Antibody variants against a bacterial acyl carrier protein

The surface this antibody covers is largely acidic: a glutamate-rich helix, the loop that follows it, and a few exposed hydrophobic side chains among the charges. It belongs to a bacterial acyl carrier protein, and the binder is an Fv made of heavy and light variable domains.

Target: MSTFDKVKEVIVDKLGVEEDKIETSSSFVDDLGADSLDTVELIMQLEEEFGIEIPDESAEKMTTVQQAVDYIEENQ

Starting Fv: VH: QVQLQQPGAELVKPGTSMKLSCKASGYTFTSYWMHWVKQRPGQGLEWIGMIRPGWGIIKYNENFKSKATLTVDKSSSTAYMQFSSLTSEDSAVYYCVRSPPGTKINAMILGYWGQGTTLTVSS VL: DIVLTQSPASLAVSLGQRATISCRASESLQRFFLTNLHWYQQKPGQPPKLLIFRVSNLQSGIPVRFSGSGSRTDFTLTINPVEADDVATYYCHQSRPGRSTFGSGTKLEIK

Backbone model:
């Protein structure tokens, strides 16, 4: 599975959106309907699922799926 | 129902390579991180690393990267830790550990422990 | 690494009394709205057993006389009342992904 596929599974699990609506360009808030609590919980689940830390500075910049994928790939 | 079966004891010579096993049952092996923890006699606990069998992700404590290699055999639901070259400092009890039941955000919590393997490295 | 300092290293408590064990972290363990500080009990010849996760959440099957509290860097495990079955070593654990560390342990005895 690609990093994008793994991230998509986490997004489906956390946000409950349809898998086919998730693209690399998707914004968590604007496109996938996340509120501020959802975004925090998503970041925390990504940390646990991938075994990485996402500092607050990096989390604040992480507004799209591609940004999450890029961070995870750089910090594996 | 969750069980992590480890050999009780292993006696090995310095300078050799050794693979410790942890056979899992009672749950979906590929869905949970497997952690490894070291405990020297009369001393505290050290987290060695973890492996996620389904995704193939491995994370190591920096202090153990040159000492230990984590692998799995998914077909037998068995996790392994292999030592690169054993010294007397490696004599310890080694535990494999899985997270407790619940959400994925509990994945770093150490819920189910094997009985431990007592490794003795002696010349 | 995040250092966890436990105190005392050992204590002796009479049956029926309160035992208090401290864990101090070298940096805040708060991550958003969660704090990843956990407590384990280890009896001689046995593996550790999870007692409390995320500061104050009692693990299933653990008696309510075990409780946890604290925030950021300062944490407490309380056993009240102490029973004979509680003779063990207690460890705190912080679980930041990829860099877990443990306290040095606190040995509880009955006097």

Every structure and binding outcome here is a prediction, with no measured affinity behind it. Numbering runs sequentially along each chain. Antibody residues are labelled heavy or light, and all others belong to the target. Each mutant is compared with the parent, the best design up to that point.

Mutant 1. Heavy M50L + light L34Y is far inferior by the score. In the parent, light Leu34 rests against Met44, while heavy Met50 only grazes Gly51. The mutant cannot be placed reliably on the target. A bulky tyrosine may crowd Met44, but either swap could be responsible.

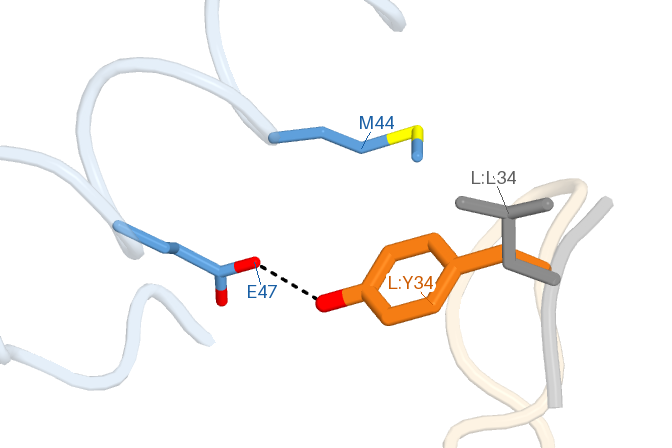
Light L34Y beside target Met44 and Glu47, with the old side chain gray, the new one orange and target residues blue. These views use one predicted model apiece and draw its polar contacts as dashes; only those that persist from model to model count as bonds in the text.

Mutant 2. Light F32P is predicted to diminish binding sharply. Light Phe32 covers a hydrophobic patch formed by Val40, Ile43 and Met44, and with proline no dependable binding mode emerges. Proline probably leaves that patch uncovered, and its constrained backbone may also distort CDR-L1.

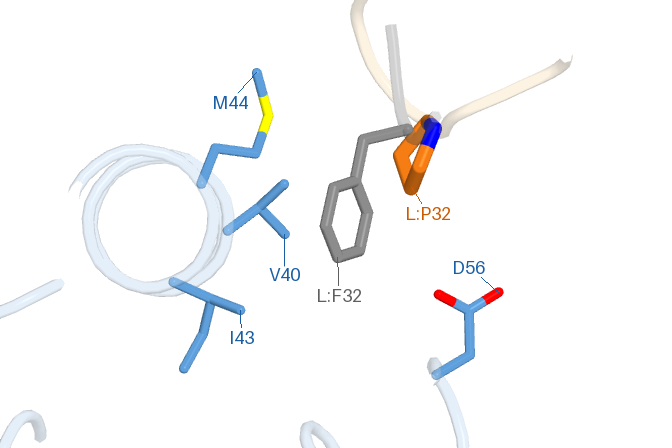
Light F32P with target Val40, Ile43, Met44 and Asp56.

Mutant 3. Heavy W33M + light F32N + light P97Y + light G98H makes a much poorer predicted binder. The swaps remove heavy Trp33 from Phe50 and Gly51, along with its hydrogen bond to the Glu48 backbone, and take light Phe32 off its patch. They also add bulk where light Pro97 and Gly98 approach Gly51. The resulting complex is too uncertain to single out a cause.

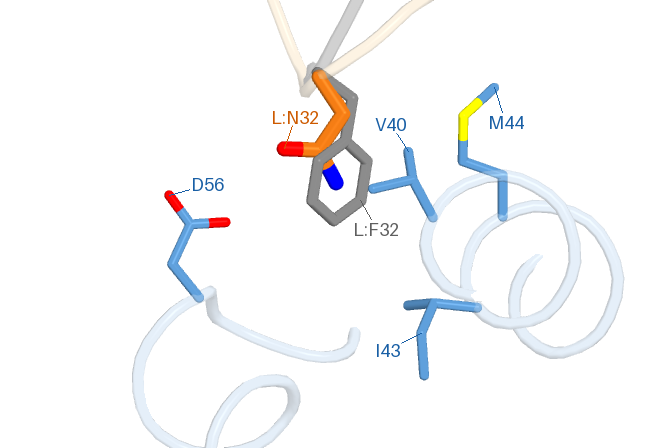
Light F32N, overlaid on the parent's pose, near target Val40, Ile43, Met44 and Asp56.

Mutant 4. With heavy R52Q, the modelled interaction gets much weaker. Heavy Arg52 holds Glu49 by both a salt bridge and a hydrogen bond to its backbone. Glutamine is shorter and neutral, and the mutant finds no convincing fit, suggesting that the charge or reach of arginine matters here.

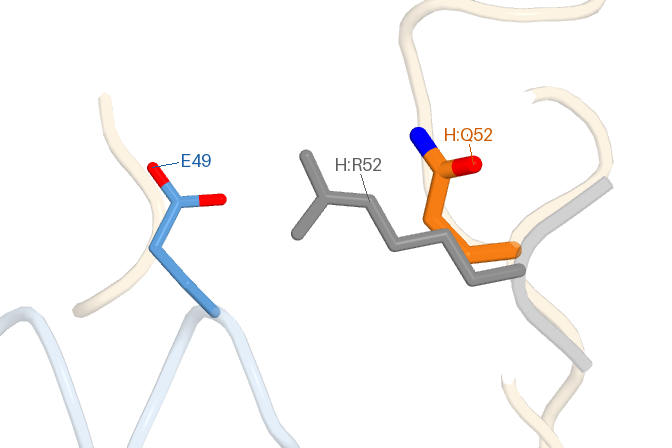
Heavy R52Q, overlaid on the parent's pose, facing target Glu49.

Mutant 5. Heavy K104D + light F33Y is superior by the score and becomes the parent. Heavy Lys104 paired with Glu49, whereas the aspartate pairs with Lys14, a positive charge on this acidic target. Light Tyr33 keeps the ring's contacts with Val40, Glu41 and Met44, reaches Leu37, and hydrogen-bonds to Glu41. The heavy Asn106 backbone also gains a bond to Glu48, though heavy Lys59 lets go of Gln76 and light Pro97 of Ile52. Either swap, or both, could supply the gain.

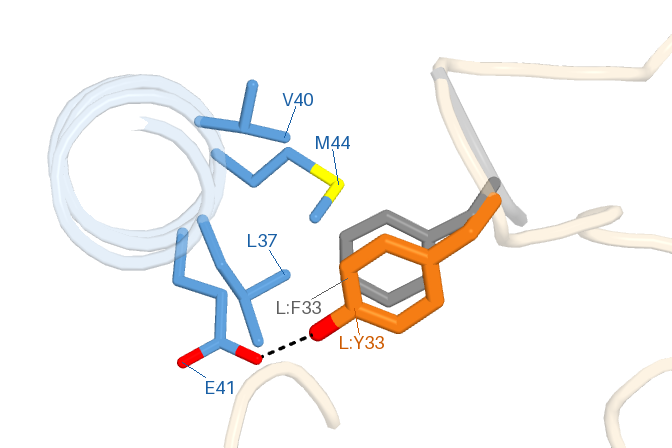
Light F33Y among target Leu37, Val40, Glu41 and Met44.

Mutant 6. Heavy W33H leaves predicted binding about level, so the parent stays. The smaller ring gives up Phe50 and Gly51, and its hydrogen bond moves from the backbone of Glu48 to that of Glu49, which heavy Arg52 releases. Meanwhile heavy Trp55 picks up Met1 and Glu9. The gains and losses appear to cancel.

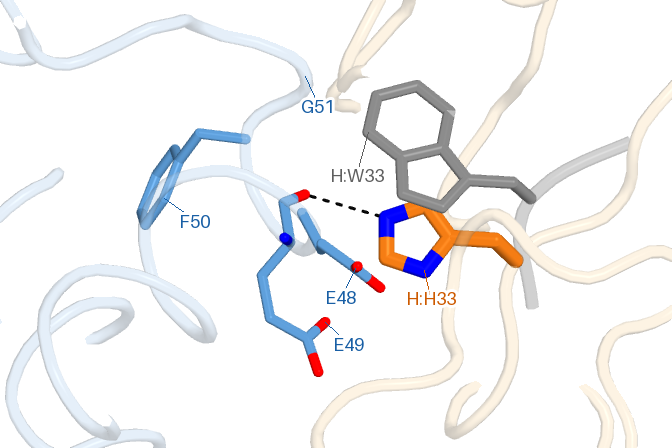
Heavy W33H against target Glu48, Glu49, Phe50 and Gly51.

Mutant 7. Heavy W33I + heavy D104T is predicted to diminish binding greatly. Isoleucine has no side-chain hydrogen-bond donor and only brushes Glu48 and Glu49, while threonine forfeits the salt bridge to Lys14. Heavy Trp55 gains Glu9 and Val10, but this apparently cannot offset two loosened positions.

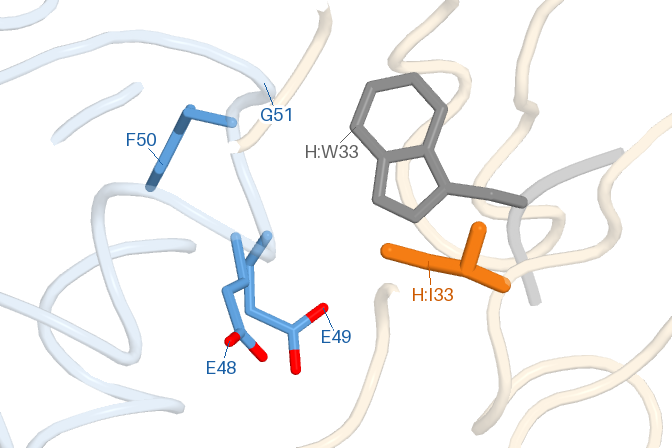
Heavy W33I near target Glu48, Glu49, Phe50 and Gly51.

Mutant 8. Heavy W33Y + heavy D104K scores as far inferior. Heavy Tyr33 contacts Glu49 much as the tolerated histidine did. The restored heavy Lys104 lies against Gln45 and Glu49 without a salt bridge, and heavy Ala107 loses its packing against Glu48. This casts suspicion on the lysine, although the tyrosine is not cleared.

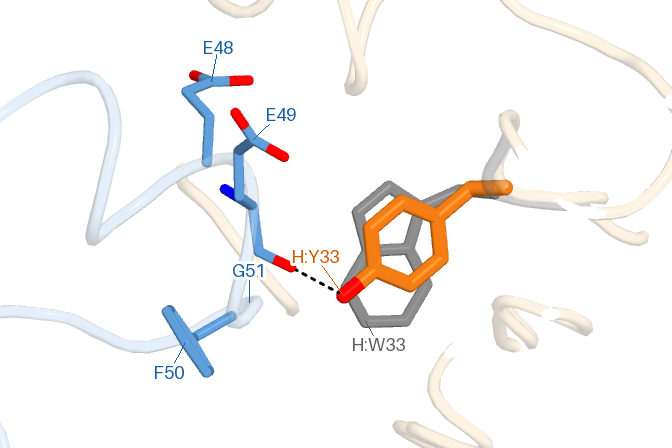
Heavy W33Y alongside target Glu48, Glu49, Phe50 and Gly51.

Mutant 9. Heavy I57L is predicted to boost binding and is carried forward. Both side chains lean on Phe50, and the only new contact is between light Pro97 and Glu48. Leucine branches farther from the backbone and may fit the aromatic ring better, but the contacts do little to explain the gain.

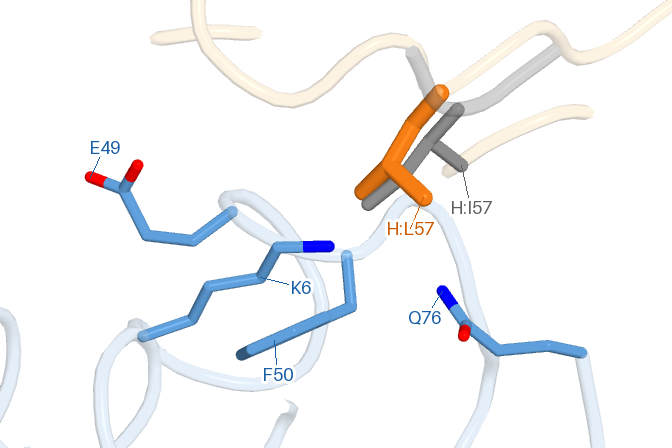
Heavy I57L with target Lys6, Glu49, Phe50 and Gln76.

Mutant 10. Light Y33N gives a far poorer predicted binder. The tyrosine spans Leu37, Val40, Glu41 and Met44, whereas asparagine hardly reaches this surface and makes no hydrogen bond to Glu41. Light Arg31 also loses Met44. A polar group seems to be no substitute for a ring on this mostly hydrophobic stretch.

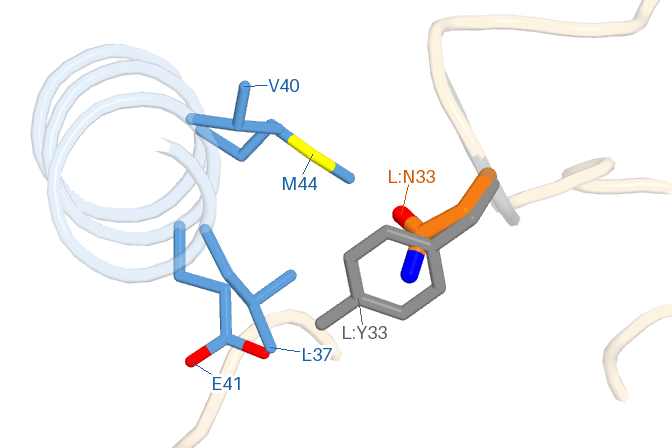
Light Y33N over target Leu37, Val40, Glu41 and Met44.

Mutant 11. Heavy L57A + light R99E weakens the modelled interaction severely. Alanine trims away most of the side chain that met Phe50, and glutamate puts a like charge where light Arg99 paired with Glu53. No trustworthy complex is obtained. Lost packing and repulsion are both plausible causes.

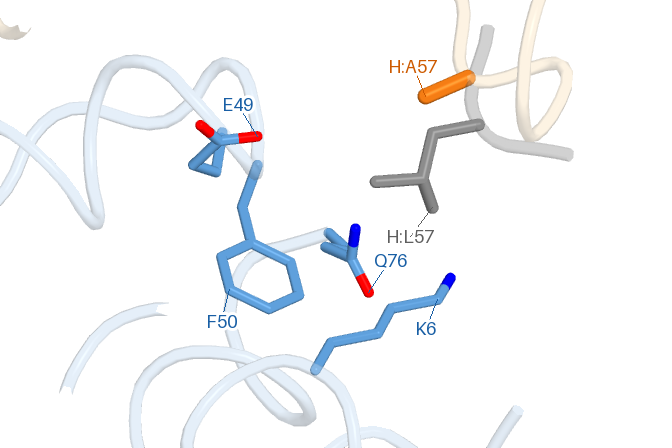
Heavy L57A near target Lys6, Glu49, Phe50 and Gln76.

Mutant 12. By the score, heavy W33Y + light Y33F is greatly inferior. The light swap removes the hydroxyl that bonds to Glu41, and the heavy swap replaces the indole lying over Glu49, Phe50 and Gly51. Each new residue appeared earlier in a modelled complex, yet together they leave the binding mode unresolved, so the losses may compound.

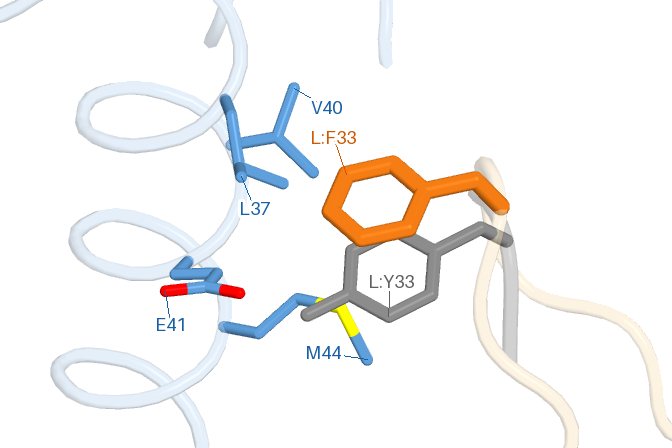
Light Y33F beside target Leu37, Val40, Glu41 and Met44.

Mutant 13. Predicted binding falls steeply with heavy R52P + light R96K, and the antibody's placement becomes uncertain. Proline cannot reproduce the salt bridge from heavy Arg52 to Glu49. Lysine at least keeps the charge that light Arg96 offered Glu53. Given mutant 4, the heavy swap is the likelier cause.

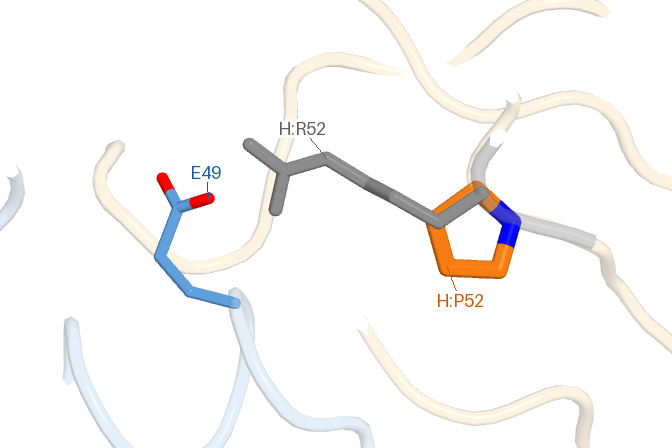
Heavy R52P, overlaid on the parent's pose, opposite target Glu49.

Mutant 14. Heavy W33Q + heavy W55F + light Y33F + light P97A is a much poorer predicted binder. Both heavy tryptophans around Glu49 and Phe50 shrink, the hydroxyl bonding to Glu41 goes, and alanine replaces the proline nestled against Glu47, Glu48 and Gly51. Without a credible model of the complex, their separate effects are unknown.

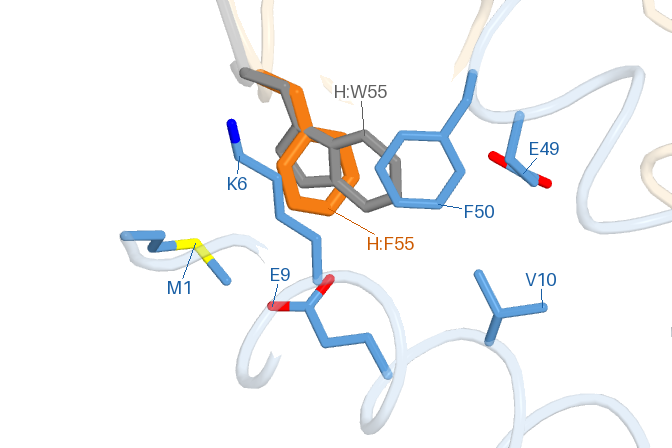
Heavy W55F, overlaid on the parent's pose, with target Met1, Lys6, Glu9, Val10, Glu49 and Phe50.

Mutant 15. With heavy W33H + heavy S99N + heavy P101L + heavy G102S, the modelled interaction gets stronger, and all four swaps pass into the parent. Heavy His33 again bonds to the Glu49 backbone as heavy Arg52 releases it. That arginine adds a salt bridge to Glu9, and heavy Trp55 gains Met1 and a hydrogen bond to Glu9. The three CDR-H3 positions make no lasting target contact before or after. Since histidine alone was neutral in an earlier parent, they may help indirectly by reshaping the loop.

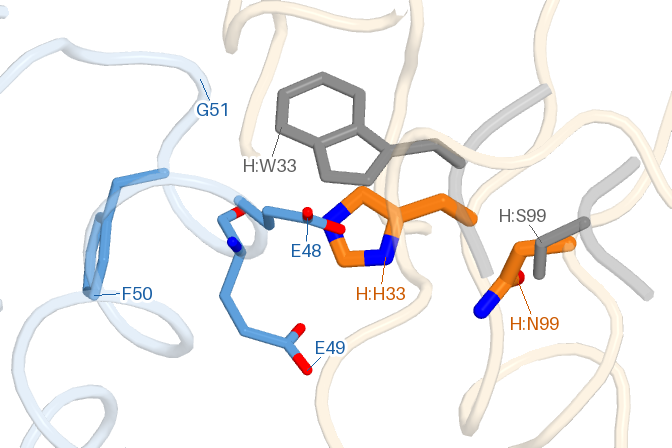
Heavy W33H and heavy S99N near target Glu48, Glu49, Phe50 and Gly51.

Mutant 16. Heavy W55F + heavy M108I + light F32Y + light P97A is predicted to diminish binding markedly, and yields no reliable complex. Phenylalanine cannot donate the hydrogen bond that heavy Trp55 makes to Glu9. Isoleucine may disturb the backbone bond from heavy Met108 to Glu48, tyrosine brings a hydroxyl to the Val40, Ile43 and Met44 patch, and alanine offers less surface than light Pro97. Any of these could contribute.

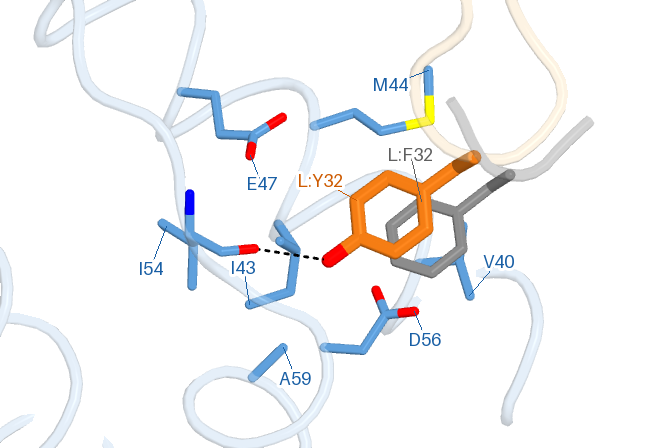
Light F32Y with target Val40, Ile43, Met44, Glu47, Ile54 and Asp56.

Mutant 17. Heavy L57V + heavy I105L + heavy A107S + light G98S is far inferior by the score. Heavy Val57 still meets Phe50 and adds Lys6, heavy Leu105 trades Glu41 for a backbone bond to Gln45, and light Ser98 bonds to Glu53. However, heavy Ser107 loses Glu49, heavy Thr103 leaves Asp13, and heavy Asp104 loses the backbone bonds it makes to Asp13 and Gln45 in this parent. A displaced CDR-H3 may cost more than the new bonds return.

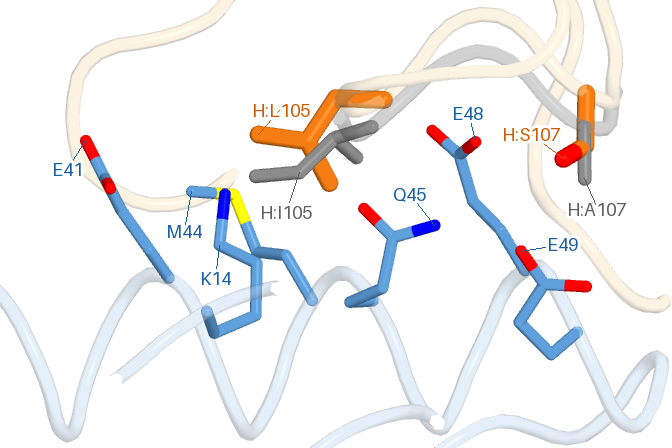
Heavy I105L and heavy A107S among target Lys14, Glu41, Met44, Gln45, Glu48 and Glu49.

The best design is mutant 15, a far better predicted binder than the starting Fv, with a confidently modelled interface. It carries heavy W33H + I57L + S99N + P101L + G102S + K104D and light F33Y.

Final Fv: VH: QVQLQQPGAELVKPGTSMKLSCKASGYTFTSYHMHWVKQRPGQGLEWIGMIRPGWGLIKYNENFKSKATLTVDKSSSTAYMQFSSLTSEDSAVYYCVRNPLSTDINAMILGYWGQGTTLTVSS VL: DIVLTQSPASLAVSLGQRATISCRASESLQRFYLTNLHWYQQKPGQPPKLLIFRVSNLQSGIPVRFSGSGSRTDFTLTINPVEADDVATYYCHQSRPGRSTFGSGTKLEIK

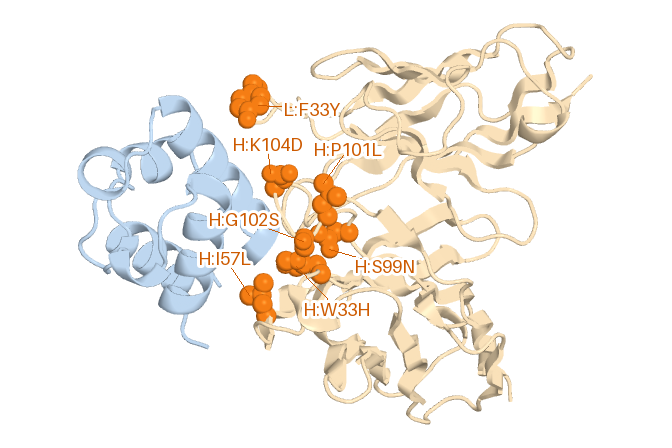
The final complex, with the target pale blue, the binder pale orange and side chains that differ from the start as orange spheres.

On this target, the predictions favor aromatic rings over the hydrophobic face of the helix: light Phe32 on Val40, Ile43 and Met44, and light Tyr33 beside it, bonding to Glu41. Around Phe50 they favor leucine at heavy 57 and the broad, hydrogen-bonding ring of heavy Trp55. Heavy 33 accepts tryptophan or histidine, both rings that can donate a bond to the target backbone.

The favored designs meet the acidic residues with arginines: heavy Arg52 at Glu9 and Glu49, light Arg31 at Glu47 and Asp56, light Arg54 at Glu48, and light Arg96 and Arg99 at Glu53. Positive charge is not preferred everywhere, since the best designs have aspartate at heavy 104, in a CDR-H3 whose backbone bonds to Asp13, Gln45 and Glu48.

The clearest things to avoid, according to the predictions, are replacing the rings at light 32 and 33 with proline or a small polar residue, and neutralizing heavy 52. On weaker evidence from combined swaps, they also disfavor an acid facing Glu53, a smaller side chain at heavy 55 or 57, and changes that pull CDR-H3 off its backbone hydrogen bonds.